# Shaping a nanobody against a Malaciobacter DUF3887 protein

The target is a DUF3887 domain-containing protein from Malaciobacter.

Target sequence: MKKLIYSLLFFAVILNAGMNNNNEIQMQQIKNMSAEEFSRLLASETSKSLPITLDAVTTVIKSIAFGKSVQYYKTLNLEHPRLKEIWDTKKEEFKVALFEQDSKMVCYTELLNYMIVNKNVVLKYFYTDTNHRPLFNYSVEKEDCLKFK

Starting nanobody, numbered sequentially along the chain: QVQLVESGGGLVQAGGSLRLSCAASRRTYGIKSMAWFRQAPGKEREFVAKILLRSGITTYGDSVKGRFTISRDNAEYLVYLQMDSLKPEDTAVYYCAASDIGFLYGDERLFAYWGQGTQVTVSS

Predicted starting complex, target first:
Amino acid sequence: MKKLIYSLLFFAVILNAGMNNNNEIQMQQIKNMSAEEFSRLLASETSKSLPITLDAVTTVIKSIAFGKSVQYYKTLNLEHPRLKEIWDTKKEEFKVALFEQDSKMVCYTELLNYMIVNKNVVLKYFYTDTNHRPLFNYSVEKEDCLKFK
Amino acid sequence: QVQLVESGGGLVQAGGSLRLSCAASRRTYGIKSMAWFRQAPGKEREFVAKILLRSGITTYGDSVKGRFTISRDNAEYLVYLQMDSLKPEDTAVYYCAASDIGFLYGDERLFAYWGQGTQVTVSS
Repeated sequence: MKKLIYSLLFFAVILNAGMNNNNEIQMQQIKNMSAEEFSRLLASETSKSLPITLDAVTTVIKSIAFGKSVQYYKTLNLEHPRLKEIWDTKKEEFKVALFEQDSKMVCYTELLNYMIVNKNVVLKYFYTDTNHRPLFNYSVEKEDCLKFK
Repeated sequence: QVQLVESGGGLVQAGGSLRLSCAASRRTYGIKSMAWFRQAPGKEREFVAKILLRSGITTYGDSVKGRFTISRDNAEYLVYLQMDSLKPEDTAVYYCAASDIGFLYGDERLFAYWGQGTQVTVSS
């Protein structure tokens, strides 16, 4: 049961891929988990596939559970010329857009939406540079997913 | 090197519809997002729509939201722009763009590859 969650949530959260929710029995079993149990399962299963490169500038390097939260550590290659230009000139606008992207990915995934909205699971995103220095962070919480109807 | 070819532009009456297509060469690689931009005479280039090819997640410029739809083919390197309820203000050259960066953020500086453009003219 718990092993099948990795493919559904891993693709939605880590690979920015759509998720097909055709297995209703497994979905219901996951929905019955506590927030803490779900968070530990998600972080554990995700970590088996890390690190993973998402695109020319983004790599997911670590995932850990902390209470009801799942933390994701992503690196941004700020030396990539096109990203560097955005970072140097429109950093705050870019951060807002990245929050919206991460929020859409998880809030539009039925299972993640349910756990965030009904079980108070929190997804935390920590962005670092390629030397692992912190850049910024944010969380996707219940209120954030309620905006996406 | 990625080559982008737009098609489907033309003349259409106000209130009408038009569908643009953009094909990306399969030779190169790692394209994570594609977008449409437009430029009317005497104006700056304007973001129209963007799609992340893996997830299908989209975003739109405010002036076209609710009227235009960006979509992709199963091949992931063929992208469409369905334009409905067209207005004379939508008259512009429409450009397809592609990036090896998978951000939804619609800044033209994120795009390394650009098509030649296709003219869309909306008459009253």

All structures and binding effects here are computed, and none has been tested experimentally.

## 1. Positions 57 and 103

Are Ile57 to Leu and Phe103 to His in the binder a gain, a loss or a wash? A predicted gain, and the pair becomes the baseline for the next comparison.

In CDR2, Leu57 touches the target's Lys104 and Met105, as isoleucine does. In CDR3, His103 gives up target Val57, Leu76 and Leu83, keeps Phe94 and Leu98, and adds Ala97 and a hydrogen bond to the Phe94 backbone. Binder Asp107 loses its salt bridge to target Lys90. Neither change can be credited alone.

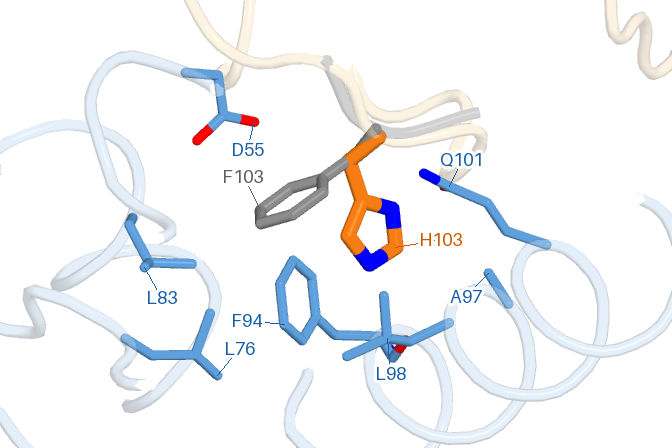
Phe103 to His near target Phe94, Ala97 and Leu98, with the old side chain gray, the new one orange and target residues blue. Throughout, dashed lines are the polar contacts of just the one model drawn; the text follows the consensus of the predictions, so the two can differ.

## 2. Position 111

Would Phe111 to Met make the binder hold on more firmly? Yes, in the model, so it joins the baseline.

Both side chains only graze target Arg82, and the contacts do not explain the improvement.

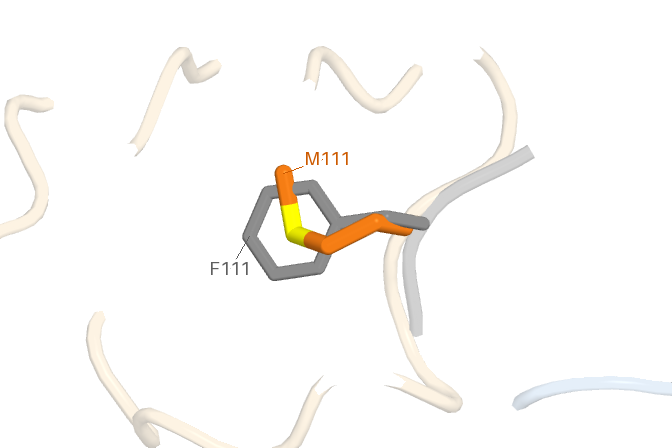
Phe111 to Met, with no target residue close enough to draw.

## 3. Positions 103 and 105

With His103 to Arg and Tyr105 to Arg, is the complex more or less stable? Far less stable, by prediction.

The variant cannot be placed reliably on the target. The original rings lie against a largely hydrophobic patch that includes target Ile86, Phe94 and Leu98, probably a poor home for two positive charges.

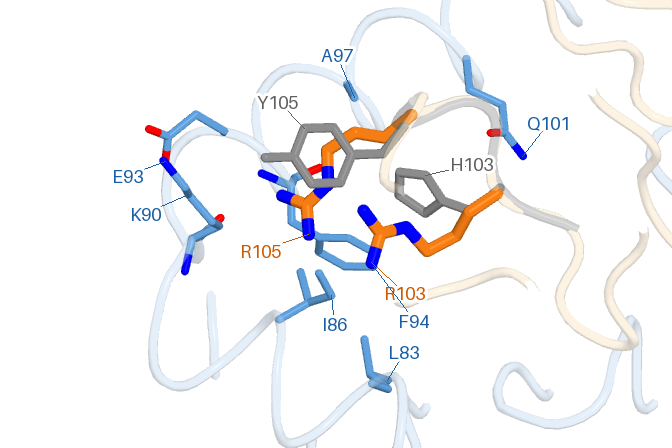
His103 to Arg and Tyr105 to Arg, overlaid on the earlier pose near target Ile86, Glu93 and Phe94.

## 4. Positions 57 and 101

Do Leu57 to Tyr and Ile101 to Leu add up to a gain, a loss or a wash? A computed loss.

Tyr57 keeps the baseline's contacts with target Met105 and Tyr108 but loses Lys104. Leu101 touches target Ala56 as well as Val57, while binder His103 parts from target Ala97 and Leu98. This trial alone cannot separate the two changes.

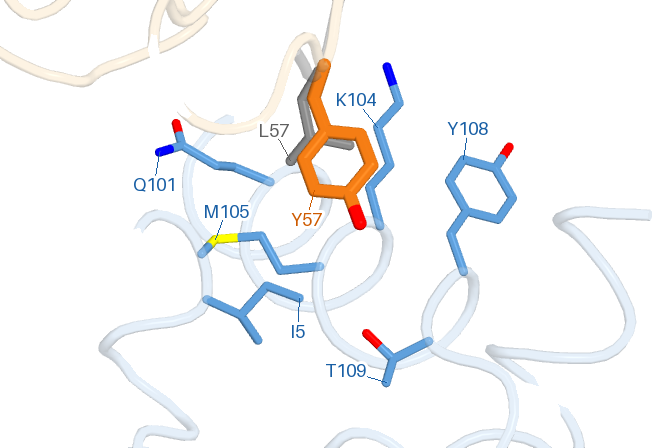
Leu57 to Tyr beside target Lys104, Met105 and Tyr108.

## 5. Position 101

Would Ile101 to Leu by itself tighten the hold? No, predicted binding is about the same, and the baseline stays.

Leu101 keeps target Val57 and adds His80. Binder His103 again loses target Ala97 and Leu98, now with no net penalty, which points to Tyr57 as the likely problem in trial 4.

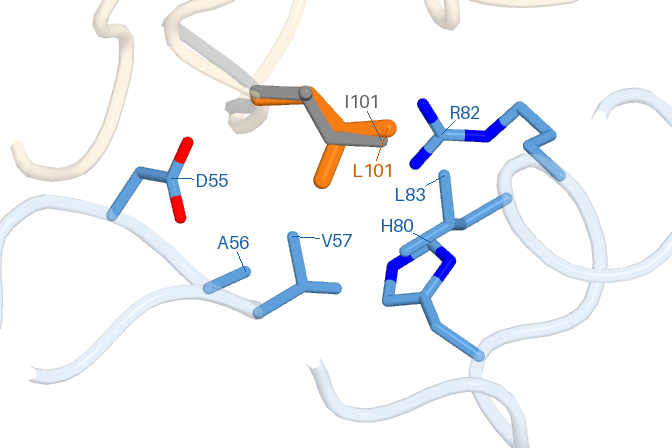
Ile101 to Leu near target Val57 and His80.

## 6. Positions 101, 103 and 105

If Ile101 to Leu, His103 to Phe and Tyr105 to Phe go in together, is the complex more or less stable? More stable in the model, and all three enter the baseline.

Leu101 now reaches target Ala56, His80 and Arg82 as well as Val57. The restored Phe103 nestles among target Val57, Leu76, Phe94 and Leu98. Phe105 keeps tyrosine's neighbors without the hydroxyl, and binder Asp107 regains its salt bridge to target Lys90. Better hydrophobic packing across the loop is a plausible cause, though no single change can claim it.

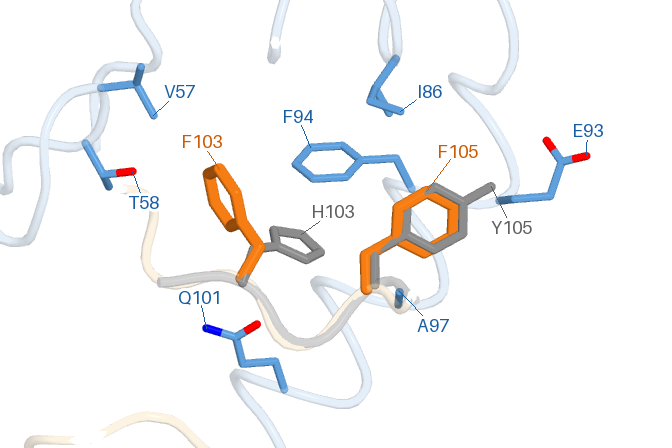
Tyr105 to Phe and His103 to Phe among target Val57, Ile86, Phe94 and Ala97.

## 7. Position 57

A quick check on Leu57 to His: gain, loss or wash? A predicted wash, so leucine stays.

Histidine touches the same target residues, Lys104, Met105 and Tyr108. The site apparently accepts a modest polar ring, even if the larger tyrosine seems to fit less well.

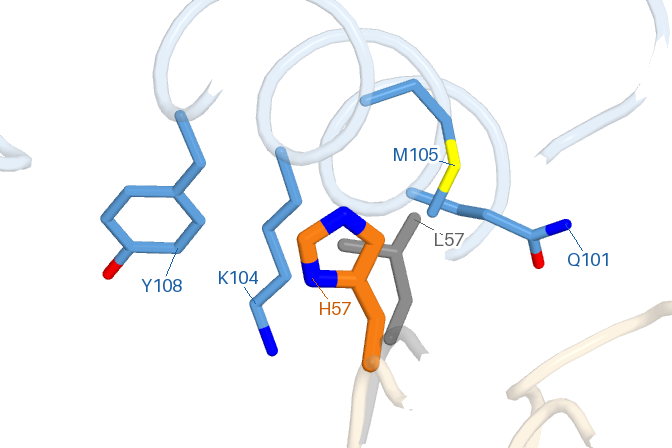
Leu57 to His beside target Lys104, Met105 and Tyr108.

## 8. Position 110

Would the binder grip more firmly with Leu110 to Arg? No, its modeled grip is far weaker.

Leu110 rests against target Ile86, and its backbone hydrogen-bonds to Arg82. Arginine trades both for a salt bridge with target Glu85. Binder Phe103 and Phe105 also lose touch with target Leu76 and Phe94, respectively. An added charge pair apparently cannot repay the disturbed packing.

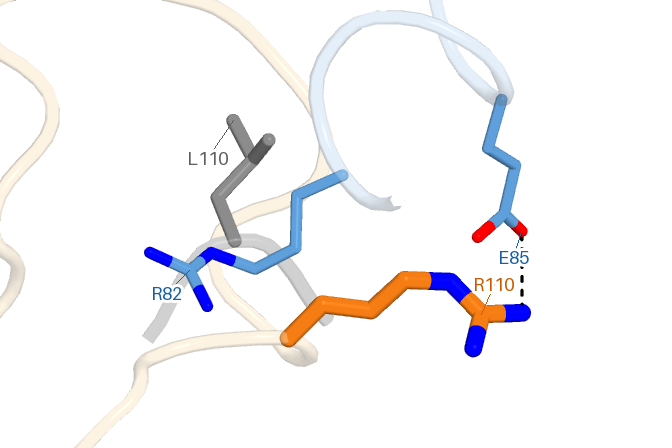
Leu110 to Arg near target Arg82 and Glu85, with the old binder overlaid on the new pose.

## 9. Positions 100 and 103

Do Asp100 to Gln and Phe103 to Gly leave the complex more or less stable? It is predicted to be much less stable.

No dependable binding arrangement emerges. In the baseline, Asp100 forms a salt bridge with target Arg82 and a backbone hydrogen bond with Ala56. Glutamine removes that charge, while glycine removes the ring at 103 and makes the loop more flexible. Either could be responsible.

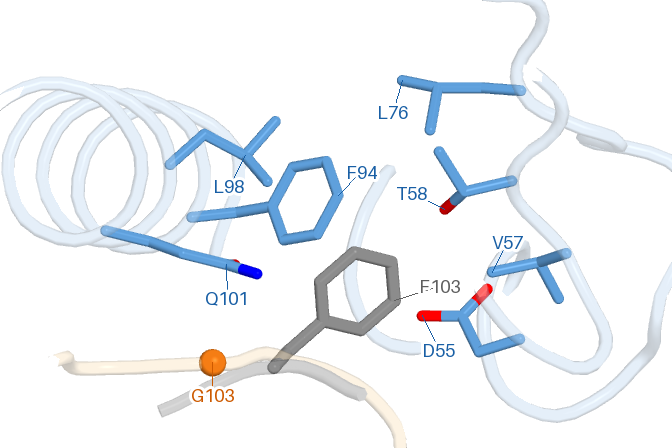
Phe103 to Gly among target Val57, Leu76, Phe94 and Leu98.

## 10. Positions 54 and 100

What about Arg54 to Trp with Asp100 to Arg: gain, loss or wash? A large computed loss.

The model finds no convincing placement. Binder Arg54 has no consistent target contact in the baseline, so suspicion falls on the charge reversal at 100, which would set an arginine against target Arg82. A contribution from the tryptophan cannot be excluded.

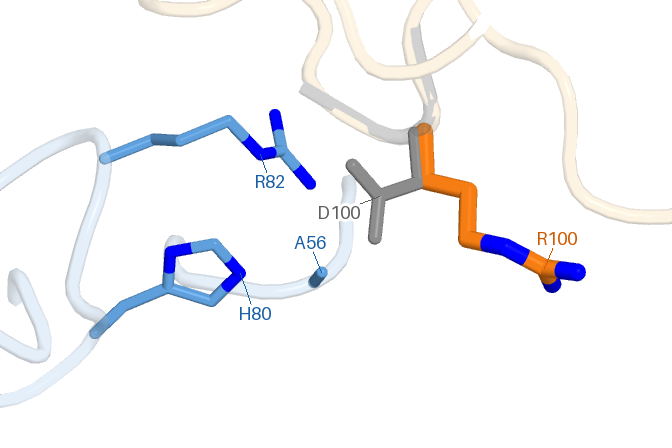
Asp100 to Arg, overlaid on the earlier pose near target Ala56, His80 and Arg82.

## 11. Positions 103 and 109

Would Phe103 to Tyr and Arg109 to Tyr give a firmer hold? No, the expected hold is much weaker.

Tyr103 gains a hydrogen bond to target Thr58 but loses Leu76. Tyr109 still touches target Glu85, but lacks arginine's salt bridge to it, its hydrogen bond to Thr89 and its contact with Ile86. The cost may come from those losses, from fitting a hydroxyl into a greasy pocket, or both.

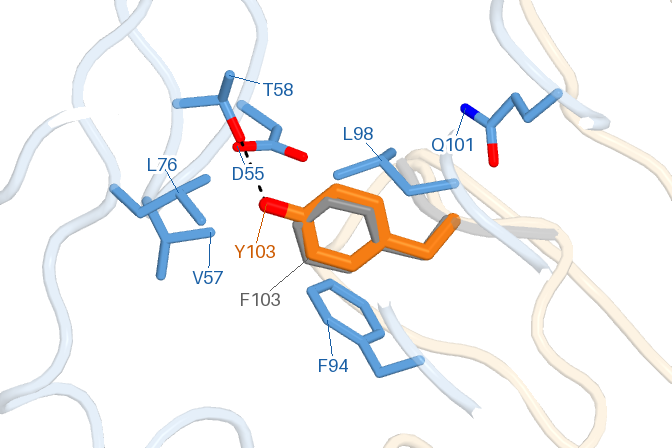
Phe103 to Tyr near target Thr58, Leu76 and Phe94.

## 12. Positions 105, 109 and 112

With Phe105 to Val, Arg109 to Gln and Ala112 to Glu, is the complex more or less stable? Less stable, by prediction.

Phe105 spans target Ile86, Lys90, Glu93, Phe94 and Ala97, whereas the small valine reaches only Phe94. Gln109 replaces the salt bridge to target Glu85 with a hydrogen bond. Glu112 forms a salt bridge with target Arg82, which alanine only brushes, but this seems too little to compensate.

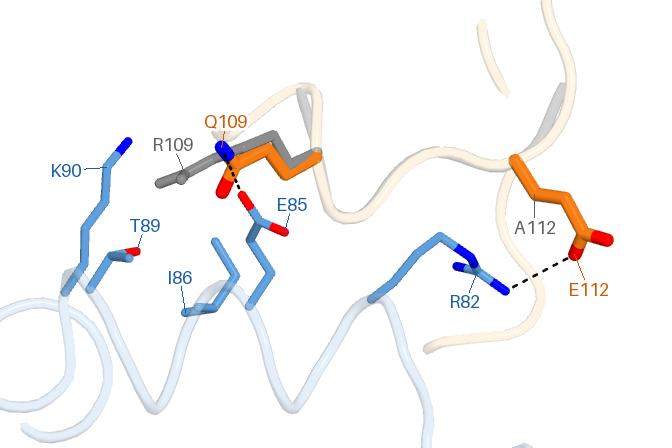
Arg109 to Gln and Ala112 to Glu near target Arg82, Glu85 and Ile86.

## 13. Positions 99, 103 and 104

Are Ser99 to Asn, Phe103 to Glu and Leu104 to Phe a gain, a loss or a wash? A heavy predicted loss.

Asn99 preserves the hydrogen bond to target Arg82, and Phe104 keeps target Gln101 while adding Glu100 and Lys104. Glu103 is the likeliest culprit: it loses the ring's hydrophobic contacts and puts a negative charge near target Asp55.

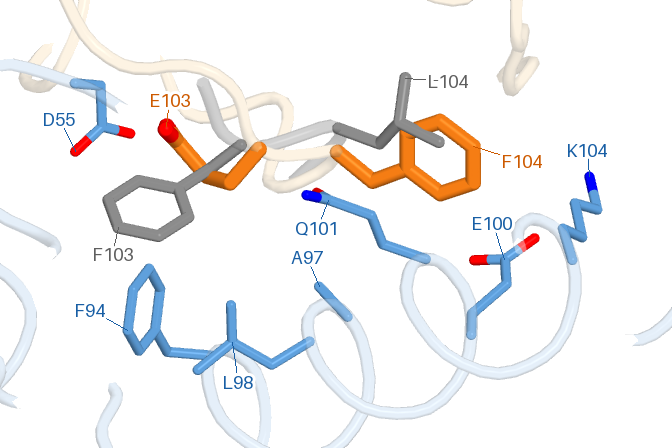
Phe103 to Glu and Leu104 to Phe near target Asp55, Phe94 and Gln101.

## 14. Positions 100, 109 and 110

Would the binder hold more firmly with Asp100 to Asn, Arg109 to Tyr and Leu110 to Ile? No, far less firmly in the model.

Its placement is too uncertain to read new contacts. The changes remove the charges that pair with target Arg82 and Glu85 and reshape the side chain beside Ile86, plausibly loosening several anchors on one helix.

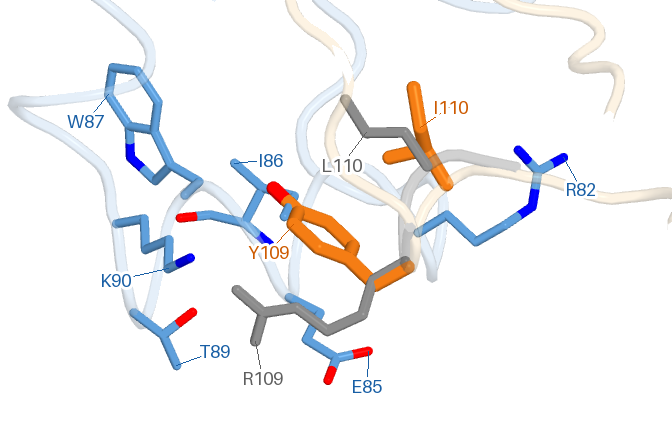
Arg109 to Tyr and Leu110 to Ile, overlaid on the earlier pose near target Arg82, Glu85 and Ile86.

## 15. Positions 29, 30 and 54

If Tyr29 to Asp, Gly30 to Ser and Arg54 to Asn go in, is the complex more or less stable? About equally stable, by prediction, so the baseline stands.

None of these CDR1 and CDR2 positions contacts the target consistently, before or after, which fits the neutral result.

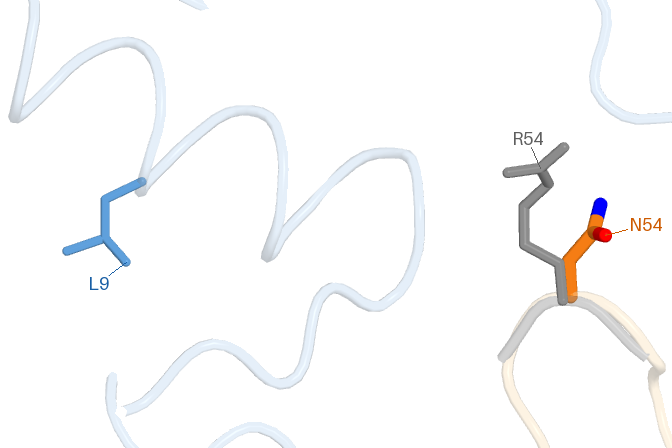
Arg54 to Asn with target Leu9.

## What this target wants from a binder

The best design comes from trial 6 and is predicted to bind far better than the start. It carries Ile57 to Leu, Ile101 to Leu, Tyr105 to Phe and Phe111 to Met, with position 103 back at phenylalanine.

Final sequence: QVQLVESGGGLVQAGGSLRLSCAASRRTYGIKSMAWFRQAPGKEREFVAKILLRSGLTTYGDSVKGRFTISRDNAEYLVYLQMDSLKPEDTAVYYCAASDLGFLFGDERLMAYWGQGTQVTVSS

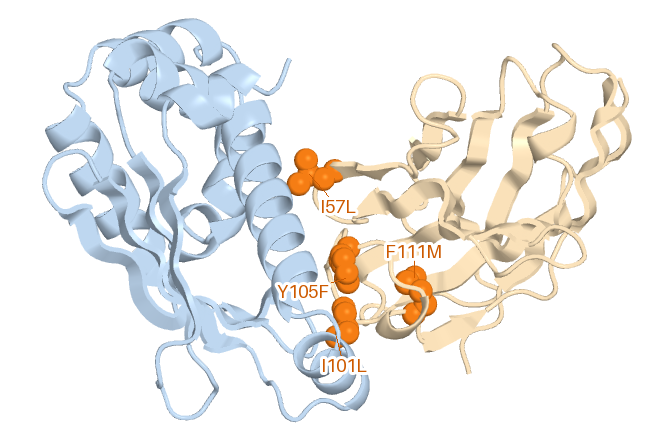
The final complex, with the target pale blue, the binder pale orange and side chains that differ from the start as orange spheres.

The predictions favor an interface carried by a hydrophobic CDR3. Binder Phe103 sits among target Val57, Leu76, Phe94 and Leu98, Phe105 stretches from target Ile86 to Ala97, and leucines at 101 and 110 flank them. Histidine at 103 and tyrosine at 105 also appear workable.

Around this core, they favor matched charges: binder Asp100, Asp107 and Arg109 opposite target Arg82, Lys90 and Glu85, although Asp107 is never varied. In CDR2, leucine or histidine at 57 suits the surface around target Met105.

They disfavor arginine at 110 and probably tyrosine at 57. Designs that put a charge, glycine or tyrosine at 103, lose the ring at 105, or give up Asp100 or Arg109 also fare worse, though always alongside other changes. In these models, a new salt bridge or hydrogen bond does not by itself make up for lost packing.